Designing a nanobody against Ficolin-1-like

The target, Ficolin-1-like from the nasuta subgroup (possibly one domain): MASFFLGLDKIHALTTEFSQELLVILEDFQGTEVFEKYERFAIADEDELYALNTLTPGSGTAGDSLIHNKFYNFSTYDRDNDASDKNCAEERKGAWWYKNCTRAQFTGIYNGTSSLGIYWSEFRNKTSLKKTIMMIRPRKISYIDDD

The starting nanobody, numbered sequentially: QVQLQESGGGLVAAGGSLRLSCAASGNTFNINPMGWYRQAPGKERELVASITSLGFTDYADSVKGRFTISRDNAKNTVYLAMASLKPEDTAVYYCAALKSDGIVIFASGDGVYNYWGQGTQVTVSS

Folding the sequences together gives this model.
Amino acid sequence: MASFFLGLDKIHALTTEFSQELLVILEDFQGTEVFEKYERFAIADEDELYALNTLTPGSGTAGDSLIHNKFYNFSTYDRDNDASDKNCAEERKGAWWYKNCTRAQFTGIYNGTSSLGIYWSEFRNKTSLKKTIMMIRPRKISYIDDD
Amino acid sequence: QVQLQESGGGLVAAGGSLRLSCAASGNTFNINPMGWYRQAPGKERELVASITSLGFTDYADSVKGRFTISRDNAKNTVYLAMASLKPEDTAVYYCAALKSDGIVIFASGDGVYNYWGQGTQVTVSS
């Protein structure tokens, strides 16, 4: 099943160039669609391990399952930067801003069981989701087009 | 807009290999994930493999260990190296990409791709 993630350097560059809103859109296997919006979202550069250093409280219909990972580093199966003695990314089969470990991940096993799946705890606990999308756009107040 | 052009399909004997290519052209800004789908006659289109610009990959169980997806970000081109081909791999293979008005930084699940190539036929003889 498909899962993908934009490059961390690109995300850092985009969120540093302009203040960005984050929109999370989720759909369960019953067709229910919910969202969570964050007024500001940014990640650090490679020297700071791409930490989730900017995240305002979320609002929307999904509930906020990302705020608990604020200030934690980005981890992959081969780069354990989490707050746990264990490699969260390897154990959860994903890549995320793991703490010890997470209440949400979009990089898990499609239709996986329990904490191995793609889930957002505030929406459907650890029940796997059918579709997840994260996208950013410049905040209208902070975005100035000088053309 | 974005144009996706597949190449590298053809006829190959079982156990053989092929390498598919898909080049994106046009307005390629914000092309994030790319992937390969396939559709055999009378069957629904299924995901074969996907890859992000960071290199995260996903594979269908049926091709795991035999197919390798790779991506050249500078050329906006994705490749599918297919080895140990079986007759059941016979299908039209479609390249897919996601581009949106906002910048998608992550997506997973079915139906996220909005650009498709014309397809290239792969036929594996027994």
């Amino acid at each position: 099943m498909a899962s993908f993630f934009l490059g961390l350097d690109k995300i850092h560059a985009l969120t540093t160039e302009f203040s960005q809103e984050l929109l999370v859109i989720l759909e369960d296997f019953q067709g229910t669609e919910v969202f969570e919006k964050y007024e500001r979202f940014a990640i650090a550069d490679e020297d700071e391990l791409y930490a989730l250093n900017t995240l305002t409280p979320g609002s929307g219909t999904a509930g906020d399952s990302l705020i608990h990972n604020k200030f934690y580093n980005f981890s992959t199966y081969d780069r354990d930067n989490d707050a746990s003695d264990k490699n969260c990314a390897e154990e959860r089969k994903g890549a995320w801003w793991y703490k010890n470990c997470t209440r949400a991940q979009f990089t898990g096993i499609y239709n996986g069981t329990s904490s191995l799946g793609i889930y957002w705890s505030e929406f459907r606990n650890k029940t796997s989701l059918k579709k997840t999308i994260m996208m950013i756009r410049p905040r209208k107040i902070s975005y100035i087009d000088d053309d | 807009q974005v144009q996706l052009q597949e190449s590298g399909g053809g006829l190959v004997a079982a156990g053989g290999s092929l390498r598919l290519s898909c080049a994106a052209s046009g307005n390629t800004f914000n092309i994030n994930p790319m992937g390969w789908y396939r559709q055999a006659p009378g069957k629904e289109r299924e995901l074969v493999a996907s890859i992000t610009s960071l290199g995260f990959t996903d594979y269908a169980d049926s091709v795991k260990g035999r197919f390798t997806i790779s991506r050249d970000n500078a050329k906006n081109t994705v490749y599918l190296a297919m080895a140990s081909l079986k007759p059941e791999d016979t299908a039209v293979y479609y390249c897919a990409a996601l581009k949106s008005d906002g910048i998608v930084i992550f997506a997973s699940g079915d139906g996220v791709y909005n650009y498709w190539g014309q397809g290239t036929q792969v036929t594996v003889s027994s």

All structures and effects described here are computational predictions, not measurements.

Round 1. Binder S50 grazes target A2 and S3, S53 hydrogen-bonds to target G7's backbone, and Y113 brushes target A2. What does S50R/S53T/Y113W do? Prediction: binding is essentially unchanged, so the start remains the reference. R50 bonds to target S3's backbone, while T53 and W113 make no lasting contact. Gains and losses may cancel.

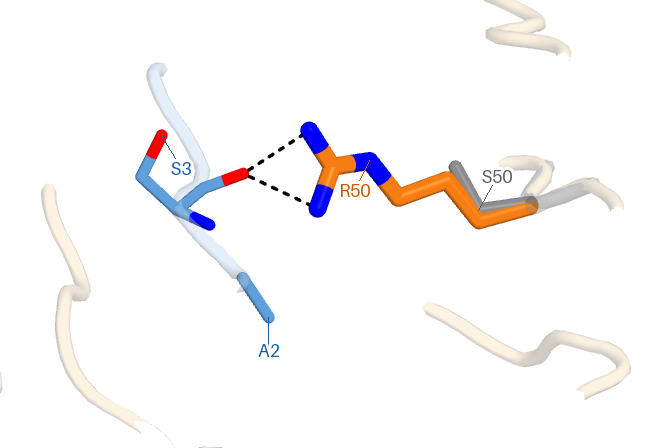
S50R near target A2 and S3, the old binder overlaid on the new pose, with old side chains gray, new orange and target residues blue. Dashes in these pictures mark polar contacts in a single prediction; the text counts only contacts that most of the models share.

Round 2. Binder D58 skims target M1 and S3, while A107 lies against target F4 and I133, sharing a backbone hydrogen bond with F4. How does D58N/A107P fare? Prediction: binding is greatly improved, and this becomes the reference. N58 holds no contact and P107 only grazes target T132, but the binder repositions, bringing its L54 against target K10 and I11 and its F56 against F4. Proline lacks a backbone NH, so it may favor this arrangement by giving up the F4 bond.

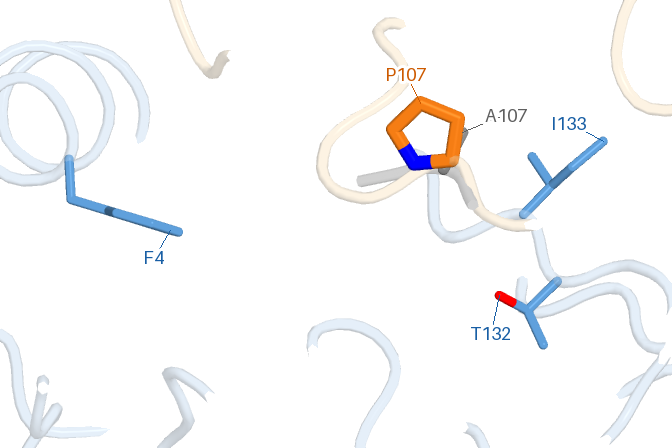
A107P with target F4, T132 and I133.

Round 3. Binder V104 touches target I133 and M135, and G109 lightly meets Y110, K130 and K131. Binder F106 nestles among target F4, F74, W96, W97, F106, T107 and M134. What follows from V104I/F106I/G109S? Prediction: binding is reduced. S109 adds hydrogen bonds, but I104 loses M135 and I106 keeps only W96, W97 and M134. Poorer filling of that aromatic pocket may contribute.

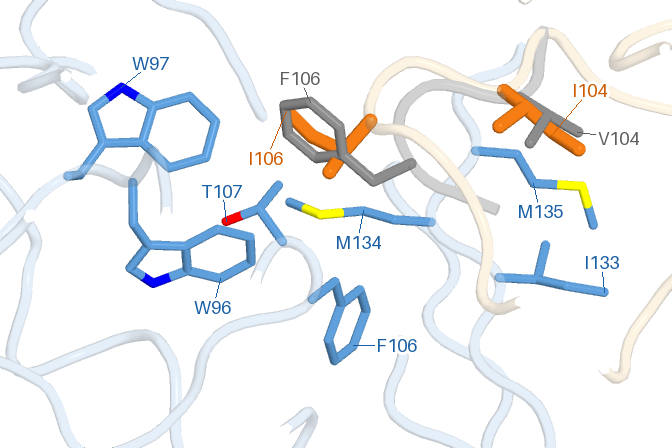
F106I and V104I with target W96, W97, I133, M134 and M135.

Round 4. Binder S108 touches target I118 and pairs backbones with T132. What about S108V? Prediction: it boosts binding and joins the reference. Valine keeps the pairing and adds target F106 and Y110, probably suiting this hydrophobic patch better than a hydroxyl does.

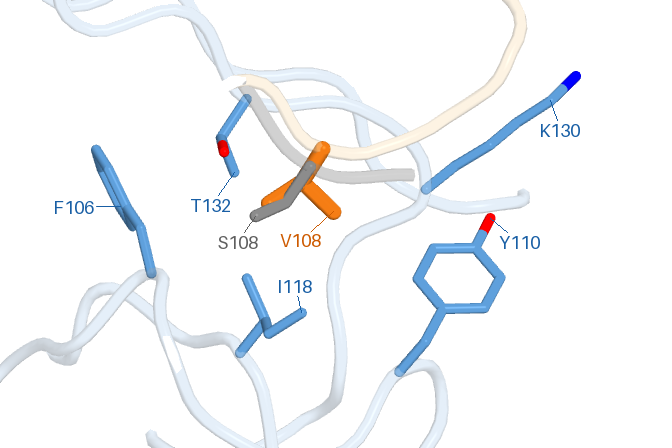
S108V with target F106, Y110, I118 and T132.

Round 5. Binder P107 makes only glancing contact with target T132. What happens with P107K? Prediction: binding is sharply reduced. Lysine restores the backbone bond to target F4, but the binder moves, its L54 leaving target K10 and I11 and its F56 leaving F4. This suggests proline matters for the arrangement it supports.

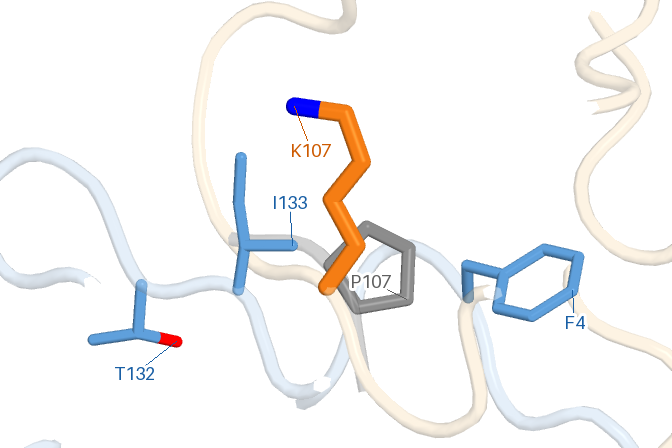
P107K with target F4, T132 and I133.

Round 6. Binder G102 skims target M135, I136 and R137, F106 occupies the aromatic pocket, and G109 brushes target Y110 and K130. How does G102L/F106L/G109E compare? Prediction: the combination is expected to hurt badly. L102 rests on target M135 and R137, and E109 on Y110, but L106 loses F74, W97 and T107. The emptier pocket is one possible cause.

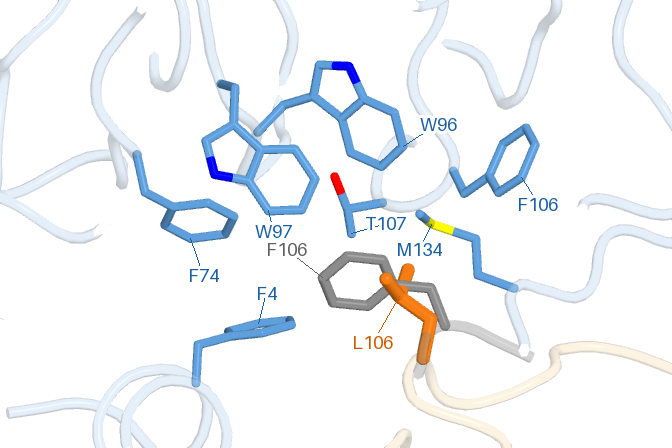
F106L with target F74, W96, W97, T107 and M134.

Round 7. Binder G109 sits loosely beside target Y110 and K130. What does G109L do alone? Prediction: it diminishes binding. Leucine reaches target Y110 and I118, yet binder V104 loses target M135 and binder F106 loses target F106. A side chain here may disturb the CDR3 loop's fit.

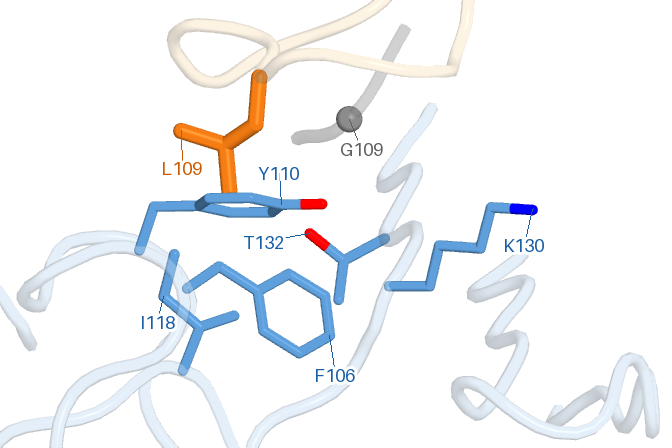
G109L with target F106, Y110 and I118.

Round 8. Binder G102 lies lightly along target M135 to R137, and P107 grazes T132. Does G102R/P107I help or hurt? Prediction: it is expected to hurt greatly. R102 forms a salt bridge with target E21 but approaches the like-charged R137. I107 bonds to the backbone of target S3 and F4, and the binder shifts, losing the same contacts as with P107K. Either substitution could be responsible.

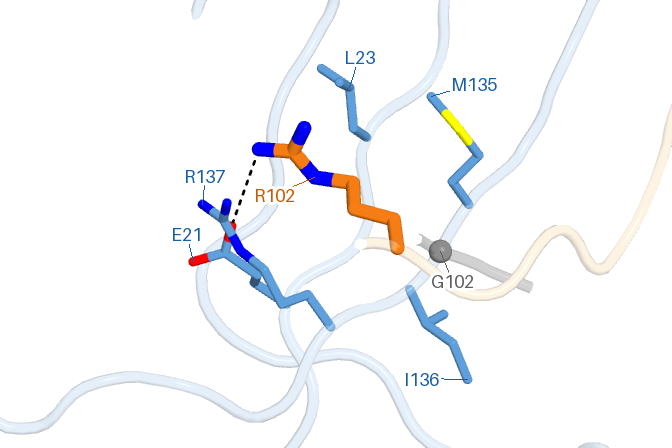
G102R with target E21, L23, M135 and R137.

Round 9. Binder S100 brushes target M135, I105 touches I11 and pairs backbones with M134, and D110 has no lasting partner. What comes of S100T/I105L/D110E? Prediction: binding is improved, and all three enter the reference. T100 settles against target M135, and L105 keeps the pairing while contacting I11, F41, M134 and I136. E110 stays free. Fuller hydrophobic packing probably helps, though the credit cannot be divided.

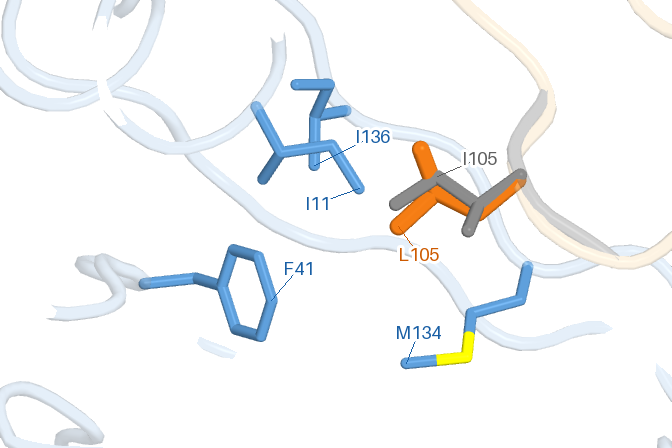
I105L with target I11, F41, M134 and I136.

Round 10. Binder L54 leans on target K10 and I11. What is the effect of L54R? Prediction: binding is reduced. Arginine keeps K10 but loses I11, probably trading a hydrophobic contact for a positive charge beside a lysine.

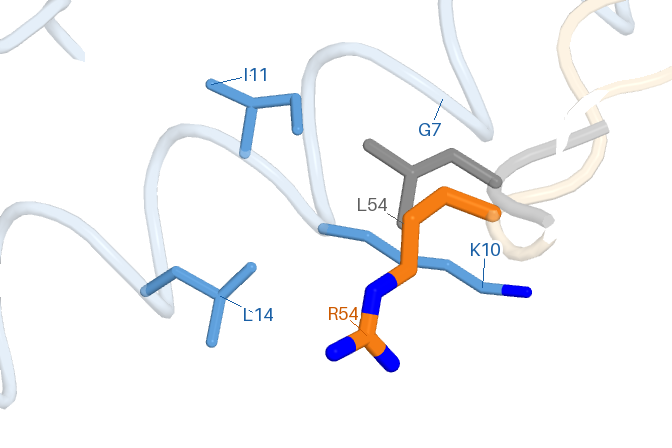
L54R with target K10 and I11.

Round 11. Binder V104 rests on target M135, P107 skims T132, and G109 grazes Y110 and K130. Where does V104E/P107S/G109Y lead? Prediction: binding falls steeply. S107 bonds to target M134's backbone and Y109 meets K131 and I133, but E104 makes only faint contact and binder V108 loses packing against target F106 and T132. The new contacts apparently cannot offset the losses.

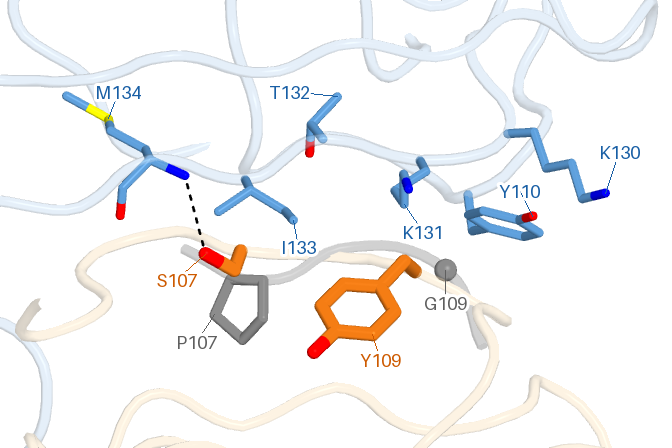
G109Y and P107S with target K131, I133 and M134.

Round 12. Binder F106 contacts target F4, F74, W96, W97, T107 and M134. How does F106L fare by itself? Prediction: binding is greatly diminished. Leucine retains only W96 and T107, and a new salt bridge between binder D101 and target R137 does not compensate. The pocket seems to need a broad, flat ring, consistent with rounds 3 and 6.

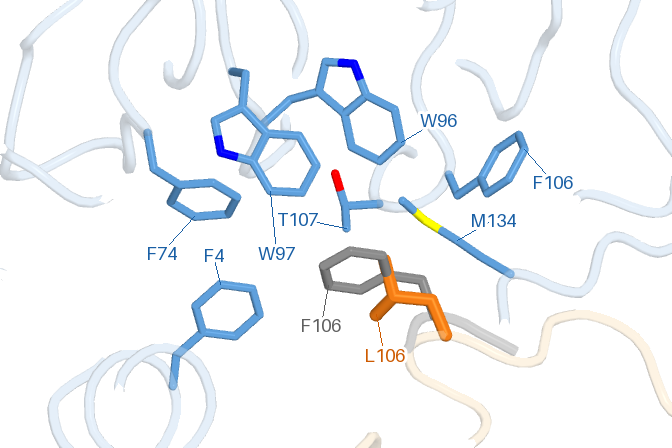
F106L with target F4, F74, W96, W97, T107 and M134.

Round 13. Binder N30 and S53 have no stable partners, while V108 touches target F106, Y110, I118 and T132. What does N30G/S53R/V108S change? Prediction: binding stays about level, and the reference stands. G30 and R53 remain unengaged, while S108 exchanges packing for extra hydrogen bonds to target T132. These bonds, or the accompanying substitutions, may offset the valine advantage of round 4.

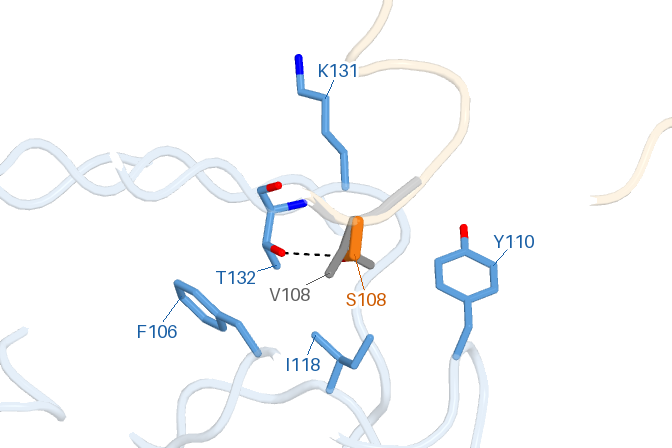
V108S with target F106, Y110, I118 and T132.

Round 14. Binder P107 brushes target T132, and V108 covers the patch around Y110 and I118. What results from P107L/V108H? Prediction: binding is strongly reduced. H108 keeps Y110 and I118 and hydrogen-bonds to target S3, while L107 bonds to F4's backbone. The binder again moves, its L54 leaving target K10 and I11, which points toward the loss of proline without clearing histidine.

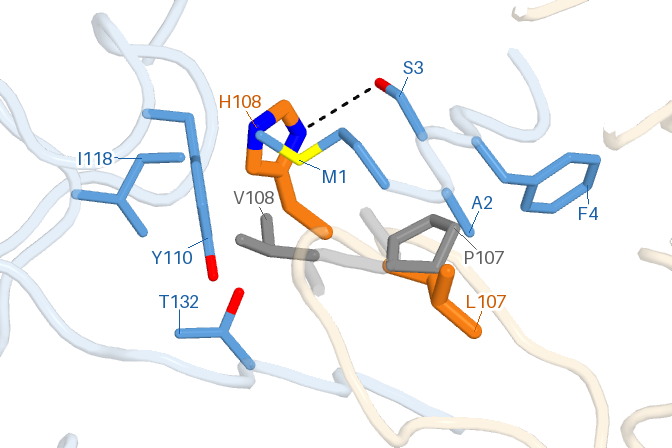
V108H and P107L with target S3, F4, Y110 and I118.

Round 15. Binder L105 sits among target I11, F41, M134 and I136. What would L105R do? Prediction: it diminishes binding severely. The variant cannot be placed reliably, so its contacts are unknown. Burying a charge in this hydrophobic pocket is probably costly.

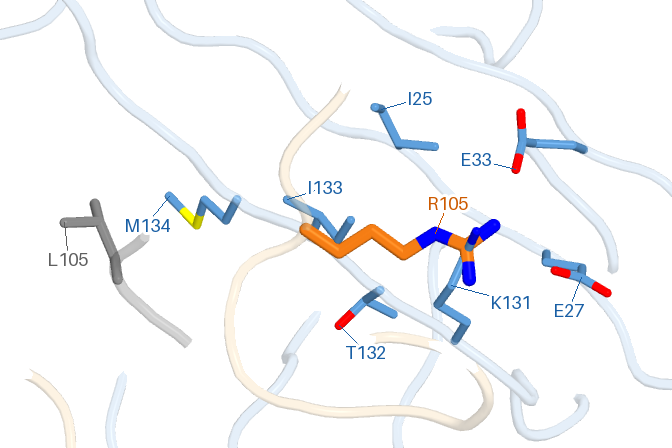
L105R, overlaid on the earlier design's pose, with target I25, E27, E33 and M134.

Round 16. Binder G102 grazes target M135 to R137, and V104 touches M135. How does G102Y/V104P turn out? Prediction: binding drops markedly. Y102 hydrogen-bonds to target E21 and R137, but P104 trades M135 for I133, and binder V108 loses packing against target F106 and T132. Losing glycine's flexibility or adding proline's rigidity may strain the loop.

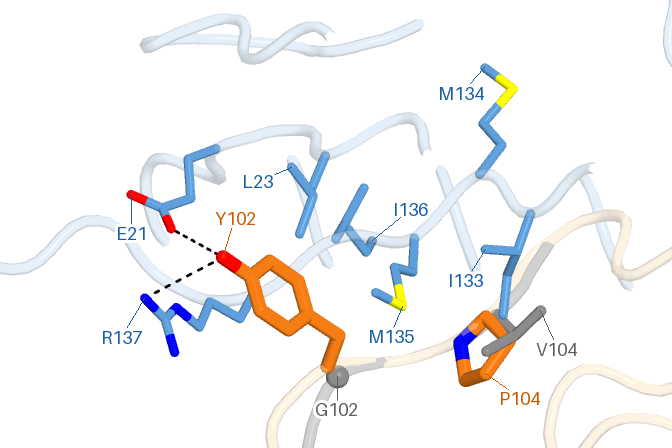
G102Y and V104P with target E21, I133, M135 and R137.

The best design is the round 9 reference, carrying D58N/S100T/I105L/A107P/S108V/D110E. Its interface is modelled with confidence, and its predicted binding is much improved over the start.

Its sequence: QVQLQESGGGLVAAGGSLRLSCAASGNTFNINPMGWYRQAPGKERELVASITSLGFTNYADSVKGRFTISRDNAKNTVYLAMASLKPEDTAVYYCAALKTDGIVLFPVGEGVYNYWGQGTQVTVSS

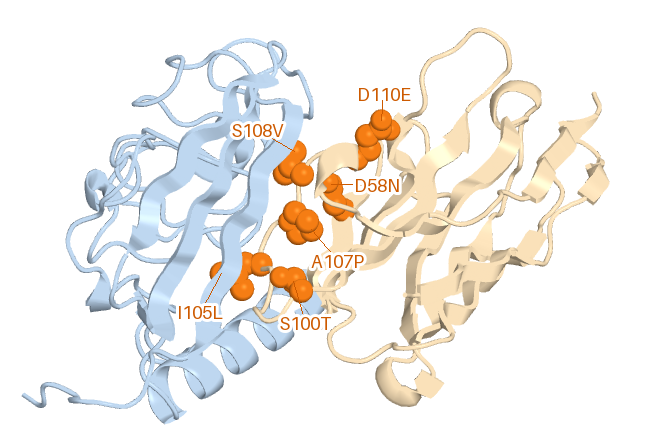
The final complex, with the target pale blue, the binder pale orange and side chains differing from the start as orange spheres.

The predictions favor a largely hydrophobic CDR3 whose I103, L105 and V108 pair backbones with target I136, M134 and T132. They favor phenylalanine at binder 106 for the pocket around target W96 and W97, and leucine at 105 against target I11 and F41. Valine suits 108, though serine can be tolerated. Proline at 107 appears to support the arrangement that sets CDR2's L54 and F56 against target I11.

They disfavor arginine at binder 54 or 105, an aliphatic residue at 106, and replacing P107. Glycine looks safest at 109. Keeping G102 and V104 also looks prudent, although their replacements come only in combinations. Extra hydrogen bonds or salt bridges do little for predicted binding when the hydrophobic fit suffers.